The binder covers a surface of an alphaproteobacterial cyclic nucleotide-binding domain-containing protein that has two parts: a largely hydrophobic helical face bordered by charged residues, and an adjoining patch of strands and loops.

Target sequence: MEQILVAAATLPVSVLGPRAVLVNEGARTGKLYILKSGDLEVVRDGSTVAAIGDPGSVIGDMSALLDLPHSATVRTRNGAEVHVADDADAFLDAHPAAARHIAKLLAARLHKTTALLVDMRRQAKVREDQVMFDKIFALLE

Starting minibinder, 65 residues: SSPEVREFRRRFLRVMATRFARLMVEFREEAERVAATTRDPELRDLARRIVLMIEVYLYIRYSHV

Predicted complex (target, then binder):
């Protein structure tokens, strides 16, 4: 788990104060960020939709791997230090253990996503609940 | 189901249809309060499921940026 931080130690560190923007929604930079310390929040439509606080957390992996825009803004809450790979592909090519770590994170996300959807479907006790599930699922498509 | 339960469900669906994450977060917070305070077991159960549905949606949409 901490293996990603060993690889990241070769990268420059950016020190950010409170409420500083790390990535903007819609940007496509090819960069990868690894949380060294502090707290980040994911912001969409002016509201915090997720928090990121574990050292070794990876930001921008899906954007860089899939060549897609960032789906939300990421900013600091109270400040953070982040390792910055200006070229995500070069960093991952140079550090196979980091690439393997990210693959495990994505596999864990897929597993958790599948389990959450199955659980949510199973908890639909009446037809009105099943309608709610179907509408939420459609929003994810 | 009671009129209160049906109305709460309709409000949830309207919030989700906006696609605005801010409204989803706000409605999740309301649903948490409703689940904690209501004496109606059907409304409590619906509110808990709504909290779960919003949390799952936000997780899937925003867990990796």
């Amino acid at each position: 788990m901490e293996q990603i931080l060993v690889a990241a130690a070769t990268l420059p560190v950016s020190v950010l104060g409170p409420r500083a923007v790390l990535v903007n929604e819609g940007a496509r930079t090819g960069k990868l960020y690894i949380l060294k310390s502090g707290d980040l929040e994911v912001v969409r439509d002016g509201s915090t939709v997720a928090a990121i606080g574990d050292p070794g957390s990876v930001i921008g992996d899906m954007s860089a791997l899939l060549d897609l825009p960032h789906s939300a803004t990421v900013r600091t809450r109270n400040g953070a230090e982040v390792h910055v790979a200006d070229d995500a592909d070069a960093f991952l090519d140079a550090h196979p253990a980091a690439a393997r770590h990210i693959a495990k994170l994505l596999a864990a996300r897929l597993h958790k996503t599948t389990a959450l959807l199955v659980d949510m479907r199973r908890q639909a006790k009446v037809r009105e609940d099943q309608v709610m599930f179907d509408k939420i699922f459609a929003l994810l498509e | 189901s009671s009129p209160e339960v049906r109305e709460f469900r309709r409000r949830f669906l309207r919030v989700m249809a906006t696609r605005f994450a801010r409204l989803m977060v706000e409605f999740r917070e309301e649903a948490e309060r409703v689940a904690a305070t209501t004496r109606d077991p059907e409304l409590r159960d619906l509110a808990r499921r709504i909290v779960l549905m919003i949390e799952v949606y936000l997780y899937i949409r925003y867990s990796h940026v």

The binder's first and third helices lie against the target's helical face, around Met120, Met132 and Leu140. The start of its second helix and its C-terminal end meet the patch around target Arg44 and Val49. All structures here are computed, and all outcomes are calculated from their interfaces rather than measured.

## Mutant 1: R49H, L52Y, Y62E

Together, R49H, L52Y and Y62E give a far poorer predicted binder. In the starting design, binder Arg49 pairs with target Asp129, while binder Tyr62 hydrogen-bonds to target Arg44 and rests against Val49 and Ala72. Losing that aromatic ring may be costly, but the mutant cannot be placed reliably on the target, and no substitution can be singled out.

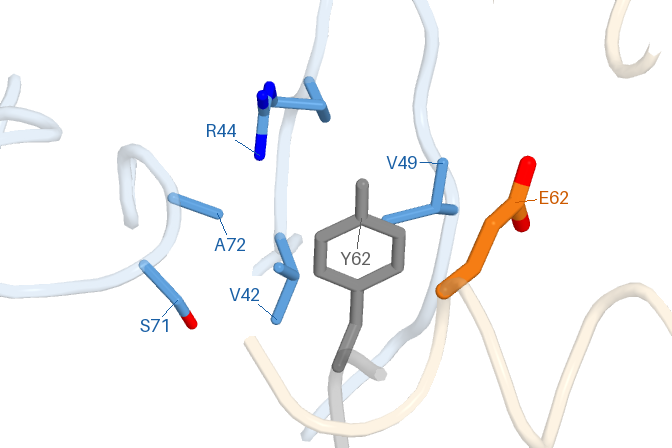
Y62E overlaid on the earlier pose near target Arg44, Val49 and Ala72, with the old side chain gray, the new one orange and target residues blue. Each close-up shows one of several predicted models, with close polar atoms joined by dashes; only those that persist from model to model count as bonds in the text.

## Mutant 2: L58V, Y62H

L58V with Y62H is strongly disfavored by the calculation, so the starting design remains the running best. Both original side chains touch target Val49, and both replacements are smaller. Again the binding geometry is uncertain. The shared loss of binder Tyr62 suggests that it matters, although neither mutant changes it alone.

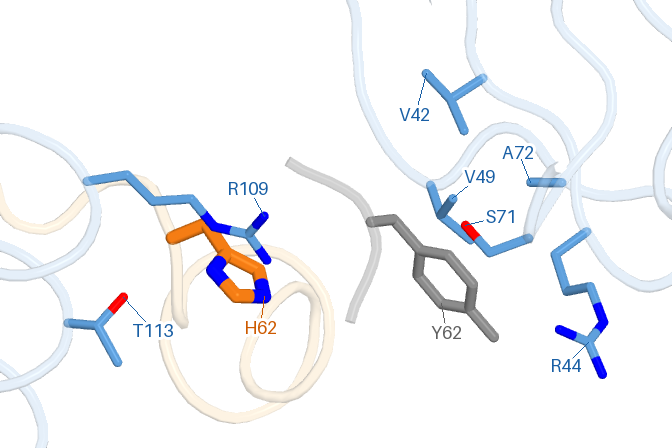
Y62H overlaid on the earlier pose near target Arg44, Val49 and Ala72.

## Mutant 3: I60V

I60V is predicted to be neutral and is not kept. Binder Ile60 touches target Thr113, Leu117 and Leu140. Valine, one carbon smaller, no longer reaches Leu117, so that contact appears dispensable or is offset by new packing elsewhere.

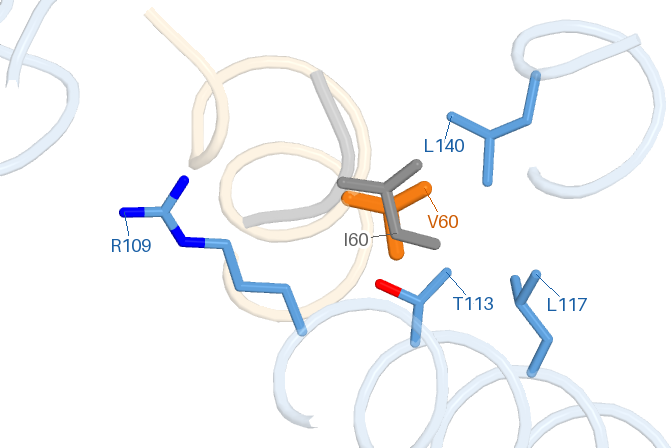
I60V beside target Thr113, Leu117 and Leu140.

## Mutant 4: F20N, L58F

With F20N and L58F, predicted affinity is higher, and the pair becomes the running best. Each position keeps its partner: binder residue 20 lies against target Asp45, and binder residue 58 against target Val49. Asparagine may suit an acidic neighbor better, while phenylalanine may cover the valine more fully. Either could account for the gain.

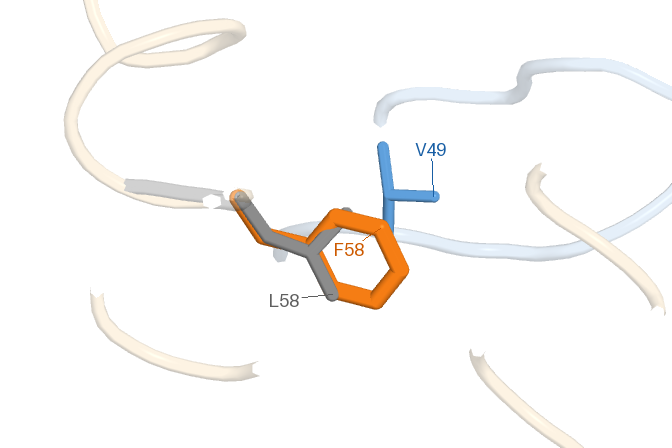
L58F beside target Val49.

## Mutant 5: R61M

R61M comes out ahead in the prediction and is carried forward. Binder Arg61 touches target Leu140 but holds a positive charge close to target Arg44. Methionine preserves the leucine contact with a flexible, uncharged side chain. The likely benefit is relief of repulsion without loss of packing.

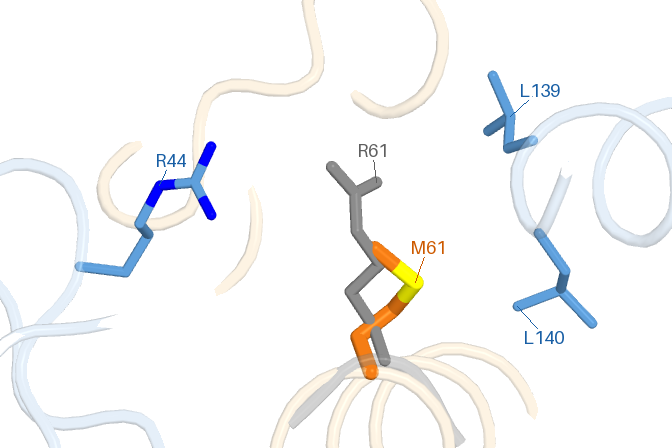
R61M near target Arg44, Leu139 and Leu140.

## Mutant 6: A21P, L46I, F58M

Combining A21P, L46I and F58M is predicted to be highly deleterious. Binder Ala21 makes a backbone hydrogen bond to target Asp45. Proline, which has no amide hydrogen, loses this bond and sits against target Ser47 and Val49 instead, while its binder neighbors also leave Asp45. Binder Met58 only grazes Val49, whereas binder Ile46 still meets target Met132. Disruption along the strand patch is therefore a plausible cause.

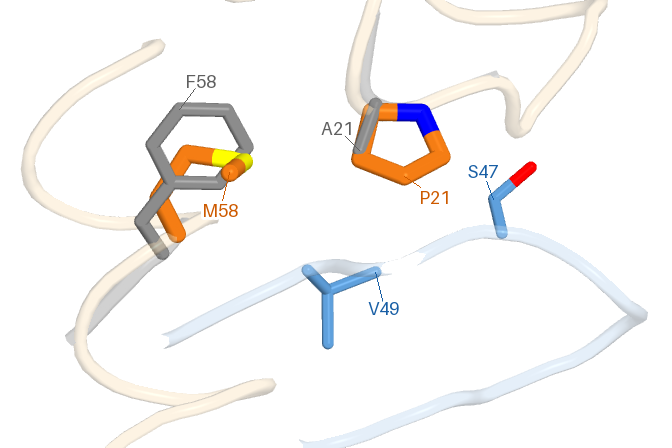
A21P and F58M near target Ser47 and Val49, with the old binder overlaid on the new pose.

## Mutant 7: L52W

L52W yields a better predicted binder and joins the running best. Binder Leu52 scarcely reaches target Gln123, but tryptophan spreads across Asp119, Met120 and Gln123. Its broad indole ring probably buries a stretch of target helix that leucine leaves exposed.

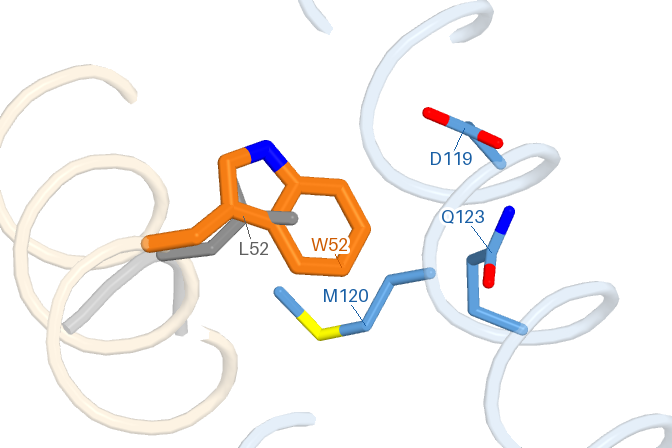
L52W beside target Asp119, Met120 and Gln123.

## Mutant 8: F8L, A17E, L46V

The calculation favors F8L, A17E and L46V together, and all three are retained. Where binder Ala17 hardly meets target Lys135, glutamate forms a salt bridge. Binder position 8 has no persistent target contact before or after, and binder Val46 withdraws from target Met132. The new charge pair is an attractive explanation, but it is not isolated, and other contacts shift too: binder Arg49, for example, gains a hydrogen bond to the backbone of target Gln123.

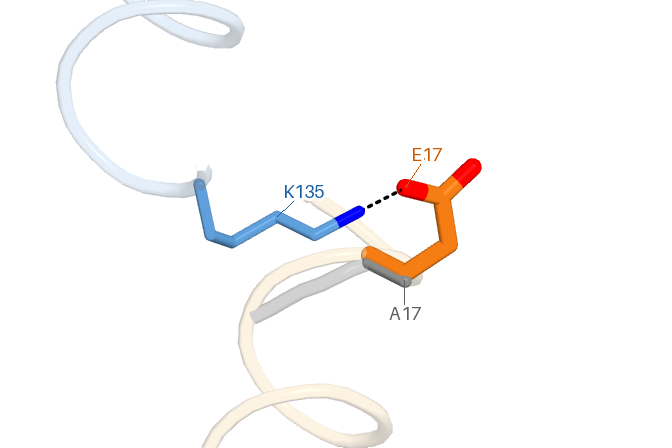
A17E beside target Lys135.

## Mutant 9: R22Q, R49Y, V65D

Predicted affinity is lower with R22Q, R49Y and V65D. Binder Gln22 loses touch with target Ser47, and binder Tyr49 exchanges the salt bridge to target Asp129 for wider packing. At the C-terminus, binder Asp65 gives up hydrophobic contact with target Val42 and Val74 while hydrogen-bonding to His70, Ser71 and Ala72. Those bonds may not repay the cost of stripping water from a carboxylate, though the other substitutions could contribute.

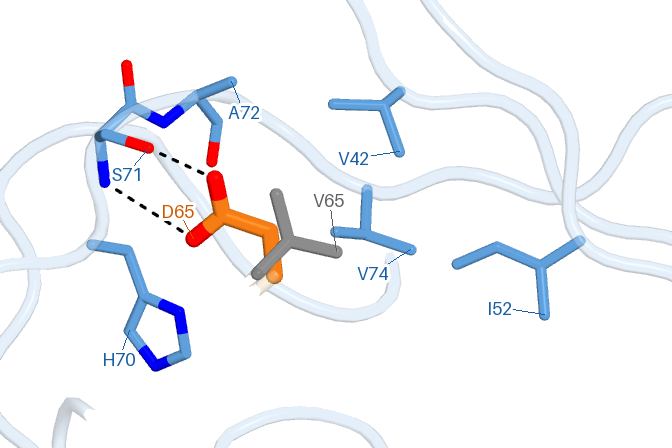
V65D among target Val42, His70, Ser71, Ala72 and Val74.

## Mutant 10: L13Y, V56I, Y57F

The mutant carrying L13Y, V56I and Y57F comes out behind in the prediction. All three positions keep their target partners: Val131, Met132 and Lys135 for the first, Leu116 and Met120 for the second, and Ile136, Leu139 and Leu140 for the third. The contacts do not explain the decline.

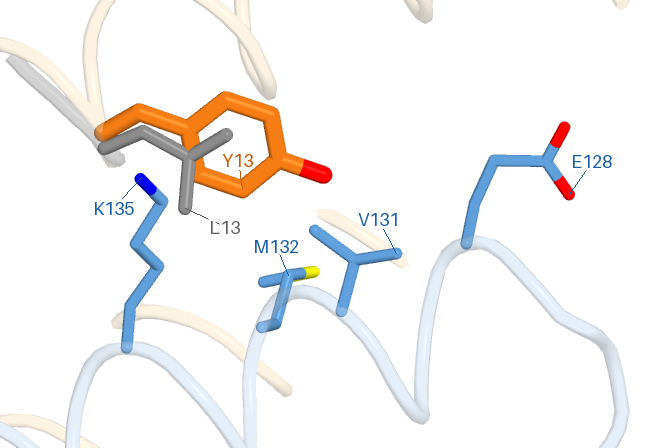
L13Y beside target Val131, Met132 and Lys135.

## Mutant 11: R49T, I50F, I60T

R49T, I50F and I60T together lower predicted affinity sharply. Binder Thr49 engages target Arg127 in place of Gln123 and Asp129, binder Phe50 stays against target Met132, and binder Thr60 retains only target Leu140. The binder's first helix also loses some contacts and gains another. The bulkier phenylalanine may alter how the helices sit, but this mutant cannot separate the three effects.

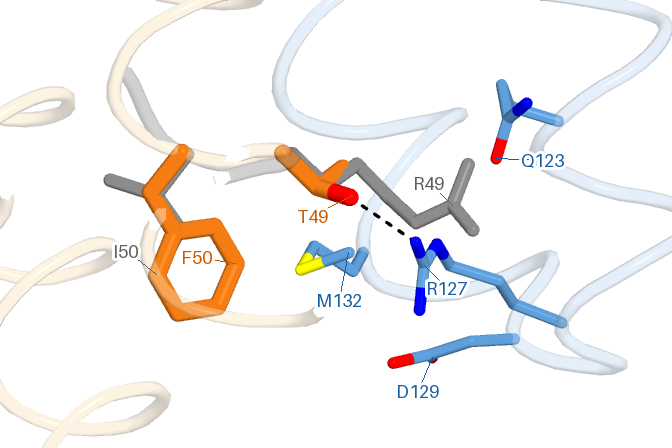
R49T and I50F near target Gln123, Arg127, Asp129 and Met132.

## Mutant 12: R49N

R49N leaves predicted affinity essentially unchanged, and the running best keeps arginine. The shorter asparagine gives up the hydrogen bonds to target Gln123 and the salt bridge to Asp129, making only glancing contact. These polar interactions apparently add little net benefit, perhaps because water satisfies the same groups nearly as well.

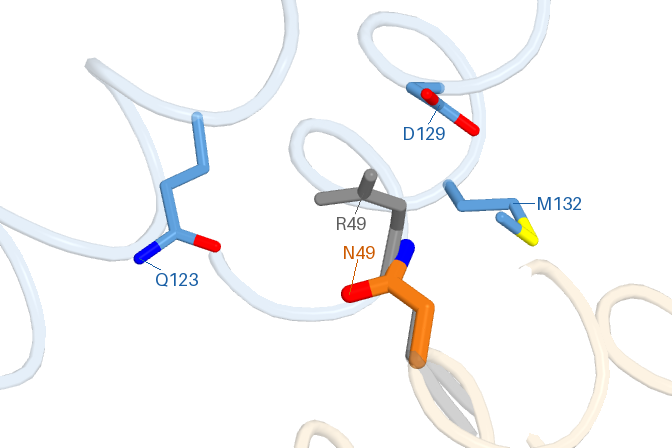
R49N near target Gln123, Asp129 and Met132.

## Mutant 13: I50L, W52R

Pairing I50L with W52R produces a much poorer predicted binder. Binder Leu50 still touches target Met132, but binder Arg52 makes no lasting contact where tryptophan covers target Asp119, Met120 and Gln123. Binder Arg49 also loses contacts. Given the earlier gain from L52W alone, removal of the indole is the likelier cause.

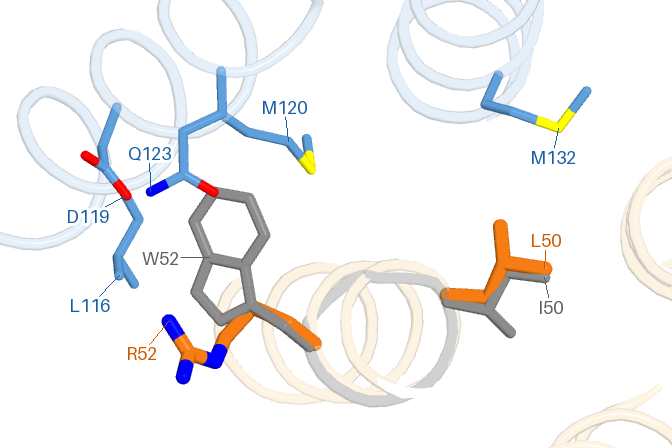
W52R and I50L near target Asp119, Met120, Gln123 and Met132.

## Mutant 14: R9Y, Y59W

R9Y with Y59W falls far behind in the prediction. At binder position 9, a hydrogen bond replaces the salt bridge to target Asp129. Binder Trp59 keeps target Lys112 and Leu116, adding contact with Arg109 and a hydrogen bond to Thr113. Lost charge pairing or an awkward fit of the larger ring may outweigh these additions, but the contacts alone do not account for so large a drop.

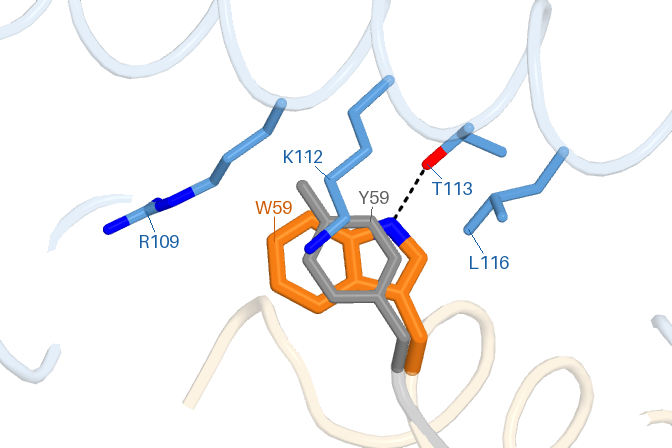
Y59W beside target Arg109, Lys112, Thr113 and Leu116.

## Mutant 15: S63Q

The calculation neither favors nor disfavors S63Q, and serine stays. Binder Ser63 makes a backbone hydrogen bond to target Arg109. Glutamine instead lies against that arginine and hydrogen-bonds to target Thr113, apparently an even exchange.

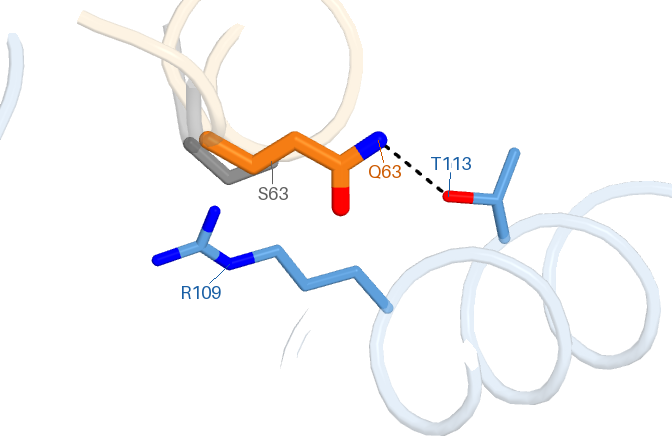
S63Q beside target Arg109 and Thr113.

## Mutant 16: H64V

H64V comes out level in the prediction and is not adopted. Like histidine, valine touches target Met62 and Arg109, and it also reaches Leu106. The imidazole ring thus seems to offer no special advantage over a small hydrophobic group.

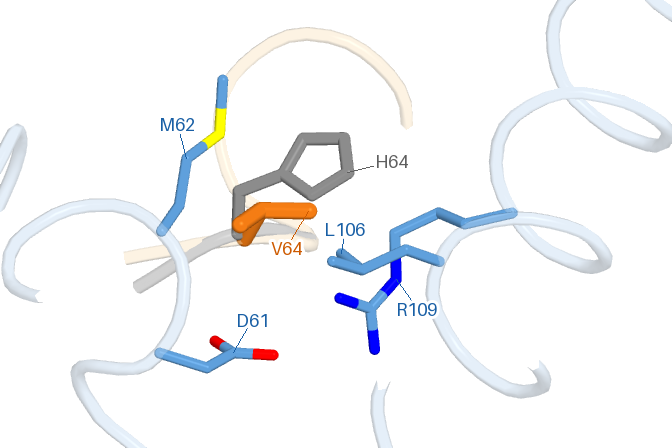
H64V near target Met62, Leu106 and Arg109.

## Mutant 17: I60T

On its own, I60T is predicted to be neutral, and isoleucine is retained. Threonine, like the similarly shaped valine, keeps target Thr113 and Leu140 but loses Leu117. The large decline in mutant 11 therefore points to R49T, I50F or an effect of the combination.

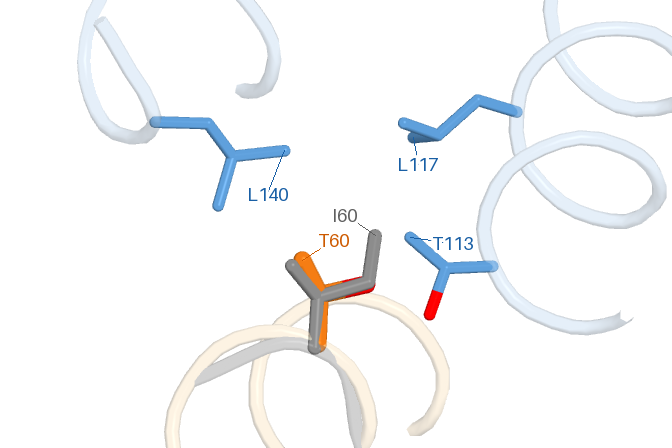
I60T beside target Thr113, Leu117 and Leu140.

## What the target wants from a binder

The overall best design is mutant 8, which carries F8L, A17E, F20N, L46V, L52W, L58F and R61M. It is a far better predicted binder than the starting design, with a confidently modelled interface.

Final sequence: SSPEVRELRRRFLRVMETRNARLMVEFREEAERVAATTRDPELRDVARRIVWMIEVYFYIMYSHV

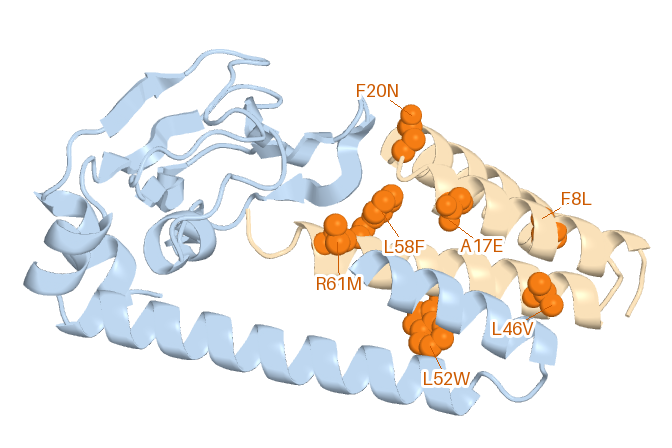
The final complex, with the target pale blue, the binder pale orange and side chains that differ from the start as orange spheres.

On the helical face, the predictions favor broad hydrophobic coverage. The clearest lessons come from single substitutions: tryptophan at binder position 52 over target Met120, and uncharged methionine at binder position 61 near target Arg44. Binder Phe12, Leu13, Ile50, Met53, Val56, Tyr57 and Tyr59 supply much of the surrounding packing. At the border, binder Glu17 and Arg9 complement target Lys135 and Asp129, although neither is tested alone.

On the strand patch, the favored binder has aromatic Phe58 and Tyr62, a hydrophobic Val65, and Ala21 with its backbone free to hydrogen-bond. These preferences are less certain because they come from combined substitutions. Binder positions 49, 60, 63 and 64 each tolerate at least one replacement.

The predictions argue against a positive charge beside target Arg44 and, more tentatively, against losing the large rings at binder positions 52 and 62, placing proline at 21 or putting an acidic side chain at 65. Extra hydrogen bonds do not by themselves ensure higher predicted affinity.